# Mutating a minibinder against a DUF6966 domain-containing protein

The target was a DUF6966 domain-containing protein from Burkholderiales.

Target sequence: MKNINRIKIVMGRMAELLNFGGYSDWARSLQKLKLEIEGSFGPTVATILAMYGGMGSLNDVVLYKDGQPLVEENIELDILRCELYHLCHGI

Starting binder: MEADEALEKLEELKKESKVYRPFILYIMNAIRYLKGDTSKYTVEQLEEQAEGALNLLKELIEMAEKKNDEKAKEILETAYEVVKSFLEVIRSN

All structures and outcomes here were computed, and none was measured in the lab.

## Lys18 to Trp, Leu56 to Phe

The first mutant had tryptophan in place of the binder's Lys18, which grazed target Ile75, and phenylalanine in place of Leu56, which rested on target Pro69. Predicted binding was far weaker, with no reliable pose. Either ring may have been too bulky. The starting design remained the template, the design on which further mutations were made.

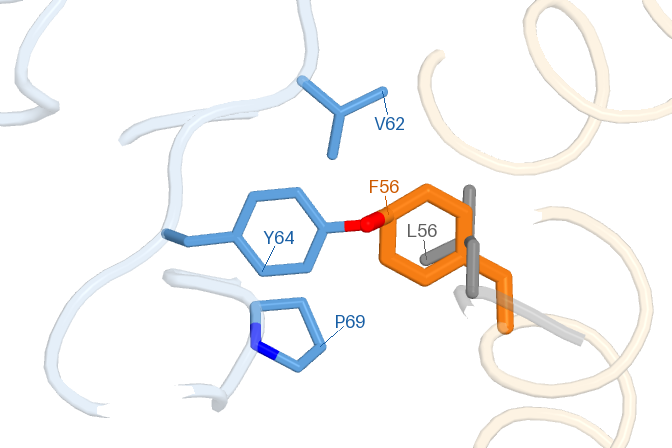
Phenylalanine in place of Leu56 near target Val62, Tyr64 and Pro69, with the old side chain gray, the new one orange and target residues blue. In every panel, a dashed line is a polar contact in that particular model; the text counts only contacts that most of the models share.

## Tyr26 to Arg, Gln49 to Asp

Arginine went in place of Tyr26, which lay against target Asp60 and Val62, and aspartate in place of Gln49, which touched target Met55. Predicted affinity increased, and this became the template.

Both new residues kept those contacts, though binder Pro22 lost its packing on target Ile75. Arginine's positive charge plausibly suited Asp60, while Asp49 brought a like charge close to it. That makes arginine the likelier contributor, but neither mutation was tested alone.

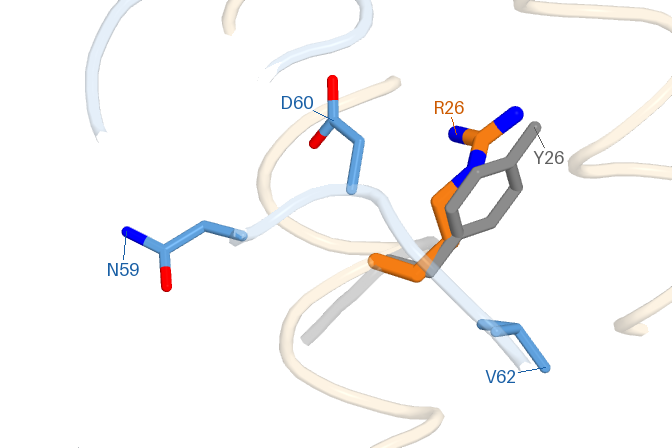
Arginine in place of Tyr26, with target Asn59, Asp60 and Val62.

## Pro22 to Ser, Asn29 to Lys, Asp49 to Val

This mutant combined serine in place of Pro22, lysine in place of Asn29 and valine in place of Asp49. On the target, Pro22 had contacted Asn74 and Asp78, Asn29 had hydrogen-bonded to Asp60 and the Asn59 backbone, and Asp49 had touched Met55.

Computed binding went down sharply, and the complex could not be modelled with confidence. Losing proline's rigid ring or asparagine's short hydrogen-bonding amide could have been responsible.

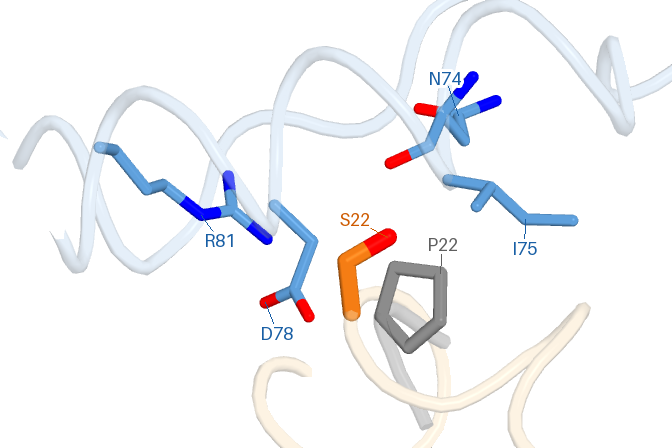
Serine in place of Pro22, overlaid on the template's pose, with target Asn74, Ile75, Asp78 and Arg81.

## Lys18 to His, Leu56 to Phe

Histidine in place of Lys18, at the edge of target Ile75, came with phenylalanine in place of Leu56, which in this template met target Val62 and Pro69. The pair was predicted to bind far worse and had no dependable pose. Phe56 was shared with the first mutant, making it a suspect, although both also lost Lys18.

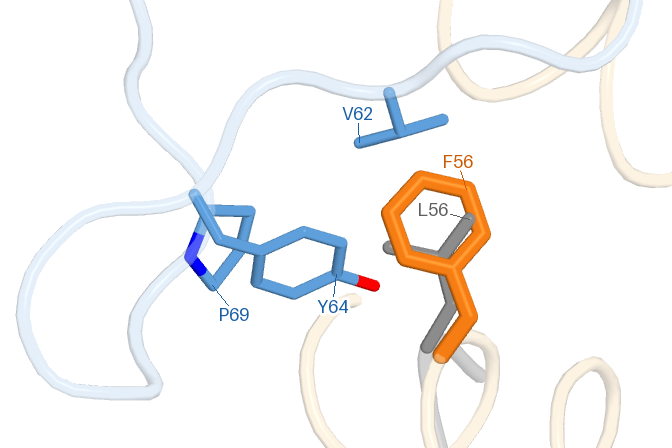
Phenylalanine in place of Leu56, overlaid on the template's pose, with target Val62, Tyr64 and Pro69.

## Arg26 to Lys, Asp49 to Gln

Next came lysine in place of Arg26, which lay on target Asp60 and Val62, and glutamine in place of Asp49, which sat against target Met55 and near Asp60. Predicted binding was weaker.

The packing at both positions survived and the like-charge pairing disappeared. Binder Gln45 gained contact with target Met55, but binder Tyr41 lost its hydrogen bond to that residue's backbone. Positive charge at 26 was apparently not the whole story: arginine's broad guanidinium group may have mattered, or Asp49 may have helped in some less obvious way.

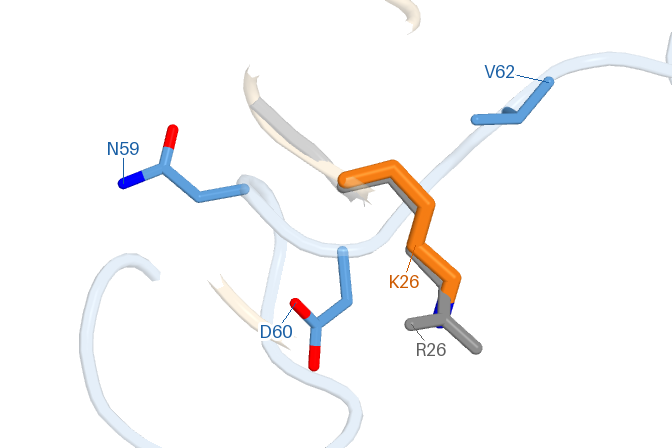
Lysine in place of Arg26, with target Asn59, Asp60 and Val62.

## Tyr33 to Asp, Leu56 to Ala

The mutations were aspartate in place of Tyr33 and alanine in place of Leu56. Tyr33 had covered target Gly54, Met55 and Asp60, hydrogen-bonding to Asp60 and the Gly54 backbone, while Leu56 had rested on target Val62 and Pro69.

Predicted affinity decreased steeply, leaving the binding mode uncertain. Both replacements removed nonpolar surface, and aspartate would probably have been repelled by Asp60.

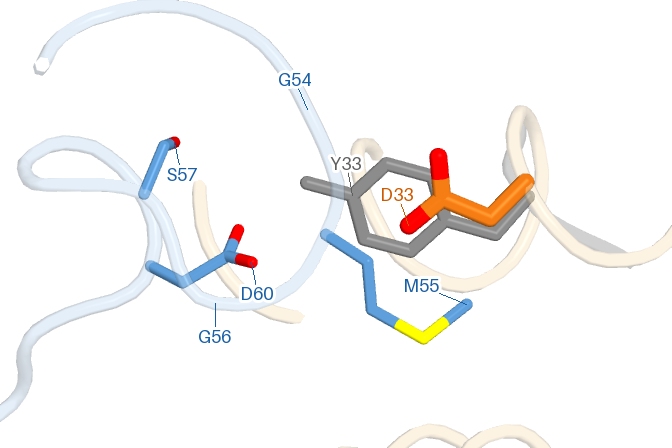
Aspartate in place of Tyr33, with target Gly54, Met55, Gly56, Ser57 and Asp60.

## Val19 to Ile, Leu56 to Met, Glu59 to Thr

Here the binder had isoleucine in place of Val19, methionine in place of Leu56 and threonine in place of Glu59. Valine had brushed target Val71 and Ile75, and the other two had contacted target Pro69, with leucine also reaching Val62.

The combination was predicted to weaken binding greatly, and no trustworthy pose emerged. The first two swaps were conservative, so the size of the loss may reflect a need for precise shape, though the cause stayed unresolved.

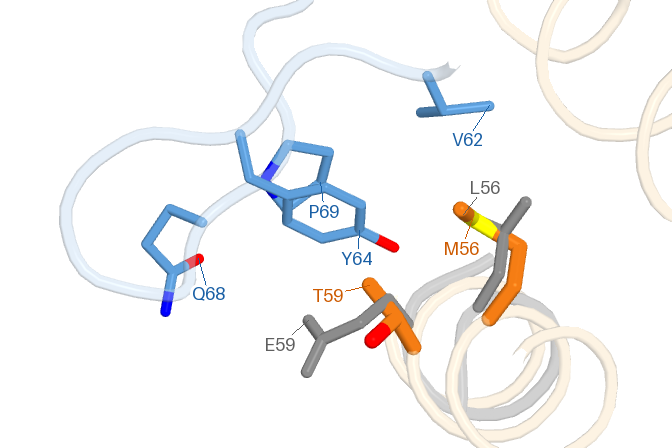
Methionine in place of Leu56 and threonine in place of Glu59, with target Val62, Tyr64, Gln68 and Pro69.

## Pro22 to Tyr, Tyr41 to Phe

Tyrosine in place of Pro22 changed a contact with target Asn74 and Asp78. Phenylalanine in place of Tyr41 changed a loop residue that lay on target Met55 and hydrogen-bonded to its backbone.

Computed binding dropped a long way, without a convincing pose. Tyrosine may not have fitted proline's small space, and phenylalanine lacked the hydroxyl for the hydrogen bond.

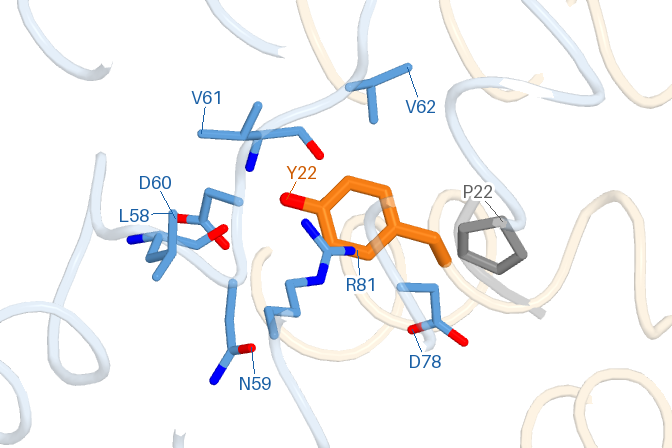
Tyrosine in place of Pro22, overlaid on the template's pose, with target Asn59, Asp60, Val62, Asp78 and Arg81 among the residues drawn.

## Val19 to Ser, Leu56 to Val

This mutant carried serine in place of Val19, which skimmed target Val71 and Ile75, and valine in place of Leu56, which sat on target Val62 and Pro69. It was predicted to bind much worse.

Ser19 made no lasting target contact, and Val56 lost Pro69 and only grazed Val62 and Tyr64. Thinner hydrophobic packing at both sites was the likely explanation.

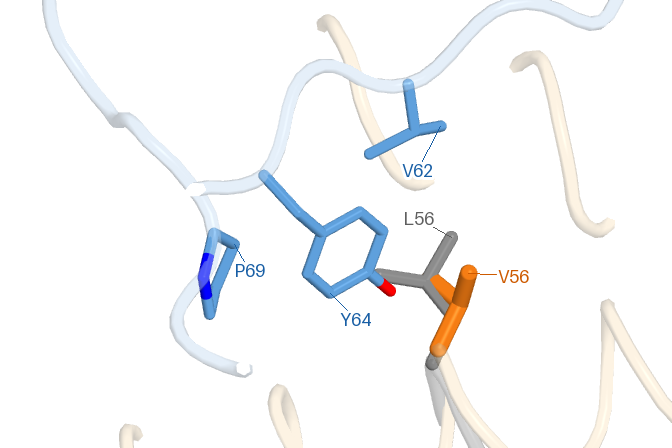
Valine in place of Leu56, with target Val62, Tyr64 and Pro69.

## Gln45 to Asp, Leu56 to Glu, Glu59 to Asp

The binder received aspartate in place of Gln45, glutamate in place of Leu56 and aspartate in place of Glu59. Gln45 had lightly touched target Met55, Leu56 had met target Val62 and Pro69, and Glu59 had also leaned on Pro69.

Predicted binding was much weaker, with no well-defined complex. A carboxylate is costly to bury against nonpolar side chains, so Glu56 was a plausible cause.

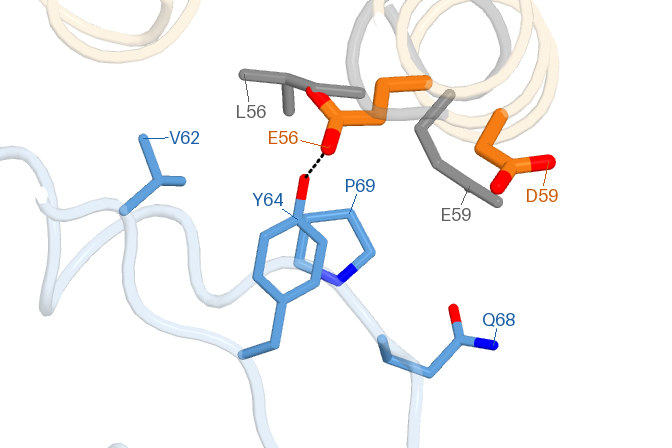
Glutamate in place of Leu56 and aspartate in place of Glu59, with target Val62, Tyr64, Gln68 and Pro69.

## Arg21 to Glu, Asp49 to Gln

Glutamate went in place of Arg21, the salt-bridge partner of target Asp78, and glutamine in place of Asp49, beside target Met55 and Asp60. Predicted affinity fell heavily, and the pose became unreliable.

Gln49 had been compatible with a defined pose in earlier designs. The charge reversal facing Asp78, which would turn attraction into repulsion, was therefore the stronger suspect.

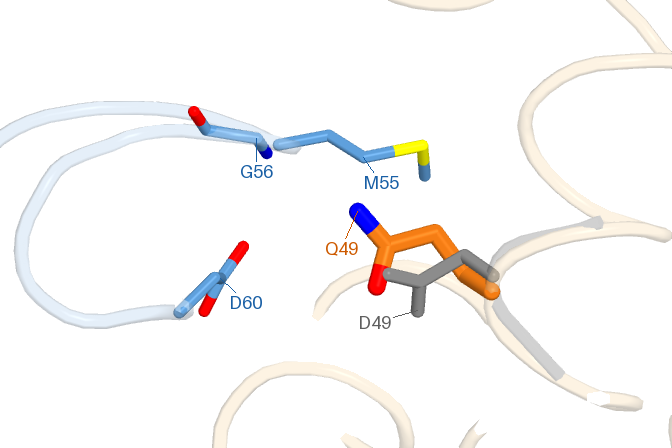
Glutamine in place of Asp49, overlaid on the template's pose, with target Met55, Gly56 and Asp60.

## Glu2 to Thr, Ile24 to Ala

Threonine in place of Glu2, near the binder's N terminus, was paired with alanine in place of Ile24, in its second helix. Neither original residue had a persistent target contact. Computed binding went up, and the mutant became the template.

The new residues made no persistent contact either. Elsewhere, binder Glu59 gained a hydrogen bond to target Gln68, and binder Leu25 lost its packing on target Asn59. The helices may have settled differently, but the contacts did not clearly explain the gain.

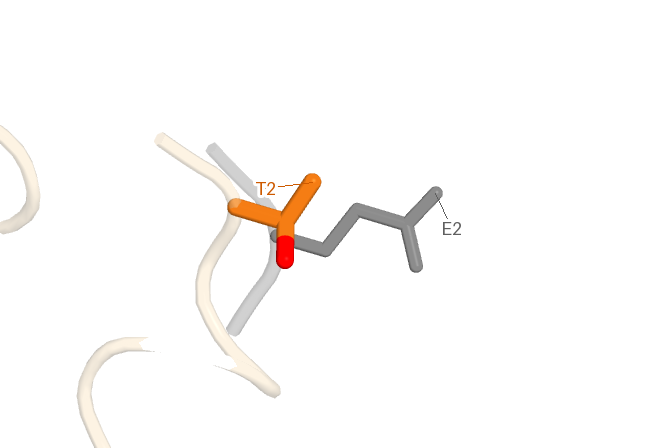
Threonine in place of Glu2, with no target residue near enough to draw.

## Lys18 to Trp, Arg26 to His

This mutant had tryptophan in place of Lys18, marginally in contact with target Ile75, and histidine in place of Arg26, which lay across target Asp60 and Val62. Binding was predicted to be far weaker, and no confident placement was found.

Histidine is shorter than arginine and mostly neutral, so it probably complemented Asp60 less well. Trp18 could also have contributed, since every mutant that replaced Lys18 with a ring had fared badly.

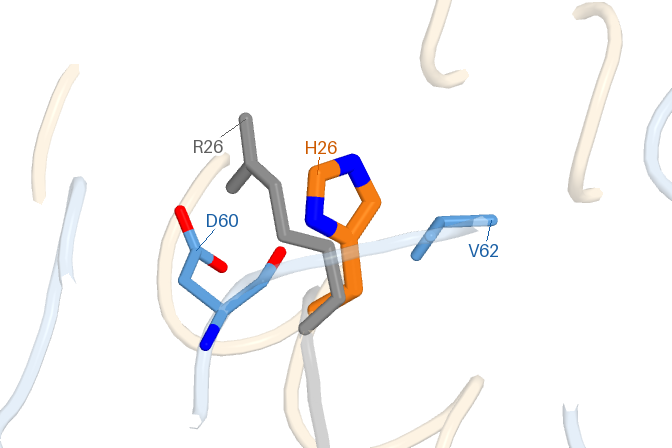
Histidine in place of Arg26, with target Asp60 and Val62.

## Val19 to Ala, Glu59 to Leu

Alanine went in place of Val19, on the fringe of target Val71 and Ile75, and leucine in place of Glu59, which touched target Pro69 and hydrogen-bonded to Gln68. Predicted affinity was essentially unchanged, so the template stayed.

Ala19 still brushed the same residues, and Leu59 kept Pro69 while giving up the hydrogen bond. Binder Leu46 gained contact with target Met55. Both positions seemed to have some latitude, which pointed toward position 56 in the earlier mutants that changed it alongside them.

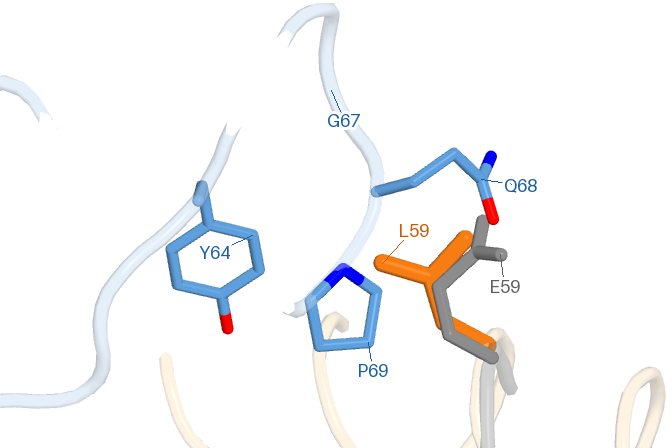
Leucine in place of Glu59, with target Tyr64, Gly67, Gln68 and Pro69.

## Asn29 to His, Gly52 to Asp, Leu56 to Tyr

The mutations were histidine in place of Asn29, aspartate in place of Gly52 and tyrosine in place of Leu56. On the target, Asn29 had hydrogen-bonded to Asp60 and the Asn59 backbone, Gly52 had grazed Tyr64, and Leu56 had contacted Val62 and Pro69.

Computed binding went down dramatically, with the pose left in doubt. Every replacement was larger than the original, so crowding was possible at any of them.

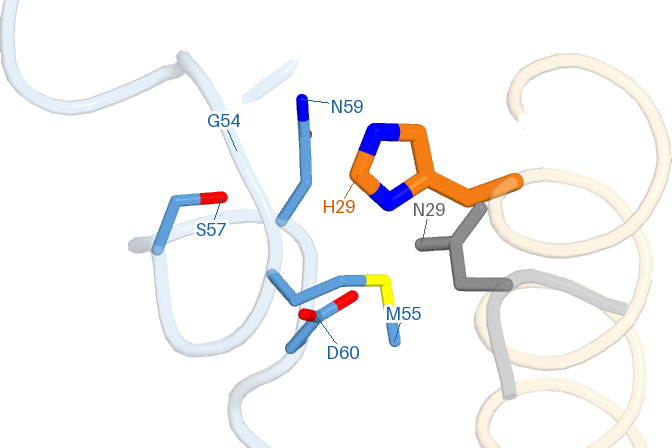
Histidine in place of Asn29, with target Gly54, Met55, Ser57, Asn59 and Asp60.

## Pro22 to Ser, Phe23 to Trp

Serine in place of Pro22 came with tryptophan in place of Phe23. Proline had sat against target Asn74 and Asp78, and phenylalanine against target Val62, Pro69 and Asn74.

These mutations were predicted to weaken binding severely and gave no credible pose. The larger indole may have overfilled phenylalanine's site, but serine had also appeared in an earlier heavy loss, so the blame could not be assigned.

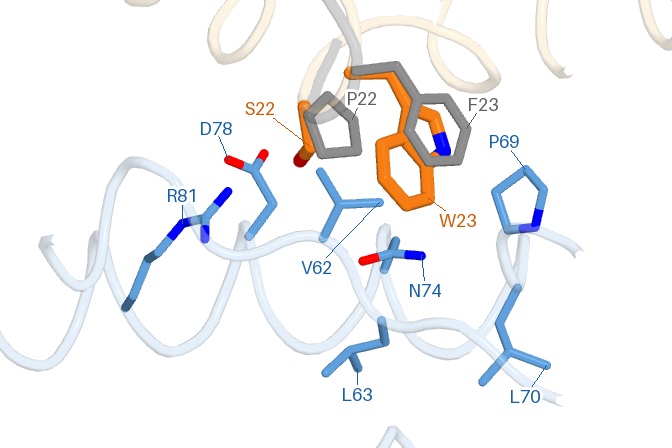
Serine in place of Pro22 and tryptophan in place of Phe23, overlaid on the template's pose, with target residues including Val62, Pro69, Asn74 and Asp78.

## Arg21 to Lys, Asn55 to Lys, Glu59 to Asp

This mutant had lysine in place of Arg21, lysine in place of Asn55 and aspartate in place of Glu59. Arg21 had packed and formed a salt bridge with target Asp78, Asn55 had no regular target contact, and Glu59 had touched target Pro69 and hydrogen-bonded to Gln68. Predicted binding was stronger, and all three mutations entered the template.

Lys21 preserved the salt bridge, and Lys55 just reached target Tyr64 and Gly67. Asp59 stayed on Pro69 and moved its hydrogen bond to Tyr64. Binder Lys18, Val19 and Leu46 now packed against target Ile75, Val71 and Met55, respectively. A closer overall fit may explain the gain, which could not be credited to any one mutation.

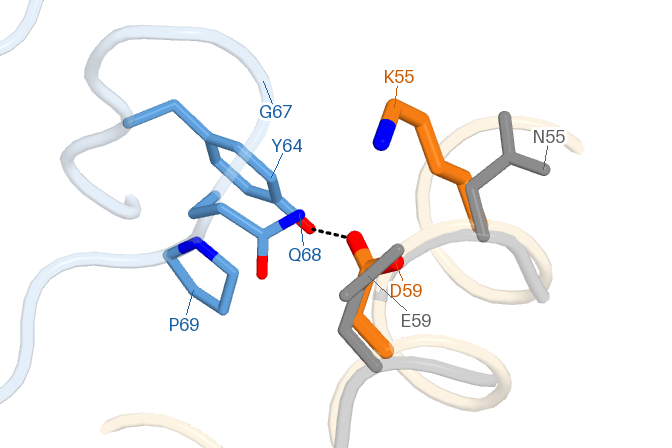
Aspartate in place of Glu59 and lysine in place of Asn55, with target Tyr64, Gly67, Gln68 and Pro69.

## Arg26 to Phe, Tyr33 to His

Phenylalanine went in place of Arg26, which lay on target Asp60 and Val62 and now also hydrogen-bonded to the Asp60 backbone. Histidine went in place of Tyr33, which covered target Gly54, Met55 and Asp60 and hydrogen-bonded to Gly54 and Asp60. Predicted affinity decreased greatly.

Phe26 kept the packing without the hydrogen bond, and His33 retained only Met55. Binder Asn29 lost its bond to target Asp60, while binder Tyr41 lost its bond to target Met55 and Leu46 its packing there. The polar network around Asp60 seemed to have unravelled. Since the starting design had accommodated a ring at 26, the shortened side chain at 33 may have mattered more.

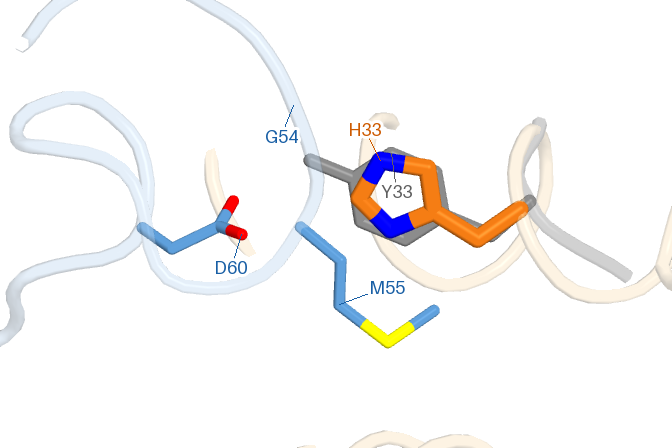
Histidine in place of Tyr33, with target Gly54, Met55 and Asp60.

## Leu25 to Ile, Gly52 to Glu

Isoleucine in place of Leu25, which only brushed target Asp78, was combined with glutamate in place of Gly52, which had no consistent target contact in this template. Computed binding stayed about level, and the mutations were not kept.

Ile25 lightly touched target Asn59 and Asp78, and Glu52 found no steady partner. Both positions were probably too peripheral for these changes to matter.

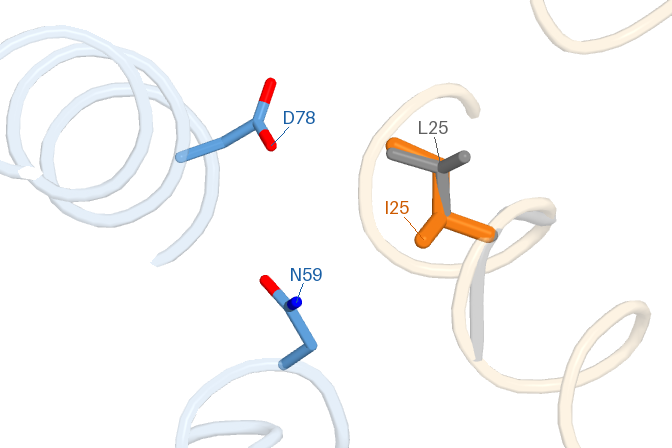
Isoleucine in place of Leu25, with target Asn59 and Asp78.

## The resulting design and the target's preferences

The best design differed from the start by Thr2, Lys21, Ala24, Arg26, Asp49, Lys55 and Asp59. It was predicted to bind far better than the starting binder, with a confidently modelled interface.

Final binder: MTADEALEKLEELKKESKVYKPFALRIMNAIRYLKGDTSKYTVEQLEEDAEGALKLLKDLIEMAEKKNDEKAKEILETAYEVVKSFLEVIRSN

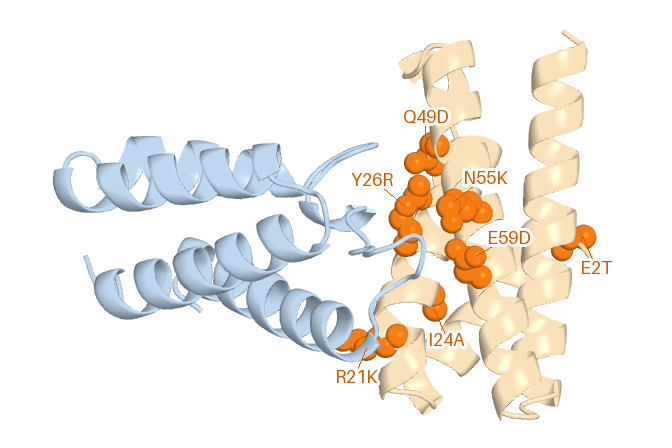
The final complex, with the target pale blue, the binder pale orange and side chains that differ from the start as orange spheres.

The predictions favored meeting the target's aspartates with positive charges and hydrogen-bond donors. For target Asp78, that meant lysine or arginine at binder position 21. For target Asp60, it meant Arg26, Asn29 and Tyr33, with the tyrosine also reaching the Gly54 backbone. Target Met55 was covered by binder Tyr33, Tyr41, Leu46 and Asp49, and Tyr41's hydroxyl bonded to its backbone.

Around target Val62, Tyr64, Pro69 and Asn74, the predictions favored closely fitted nonpolar side chains: binder Pro22, Phe23 and especially Leu56. Every mutant that replaced that leucine, whether with something larger, smaller, similar or charged, had much weaker predicted binding. At the rim, binder Asp59 supplied a hydrogen bond to target Tyr64, while positions 19, 25, 52 and 59 tolerated some variation.

Because mutations always came in groups, these preferences are inferences. On that basis, the predictions argued against acids at binder positions 21 and 33, rings at 18, a shorter side chain at 33, and replacing Pro22, Arg26, Asn29 or Leu56.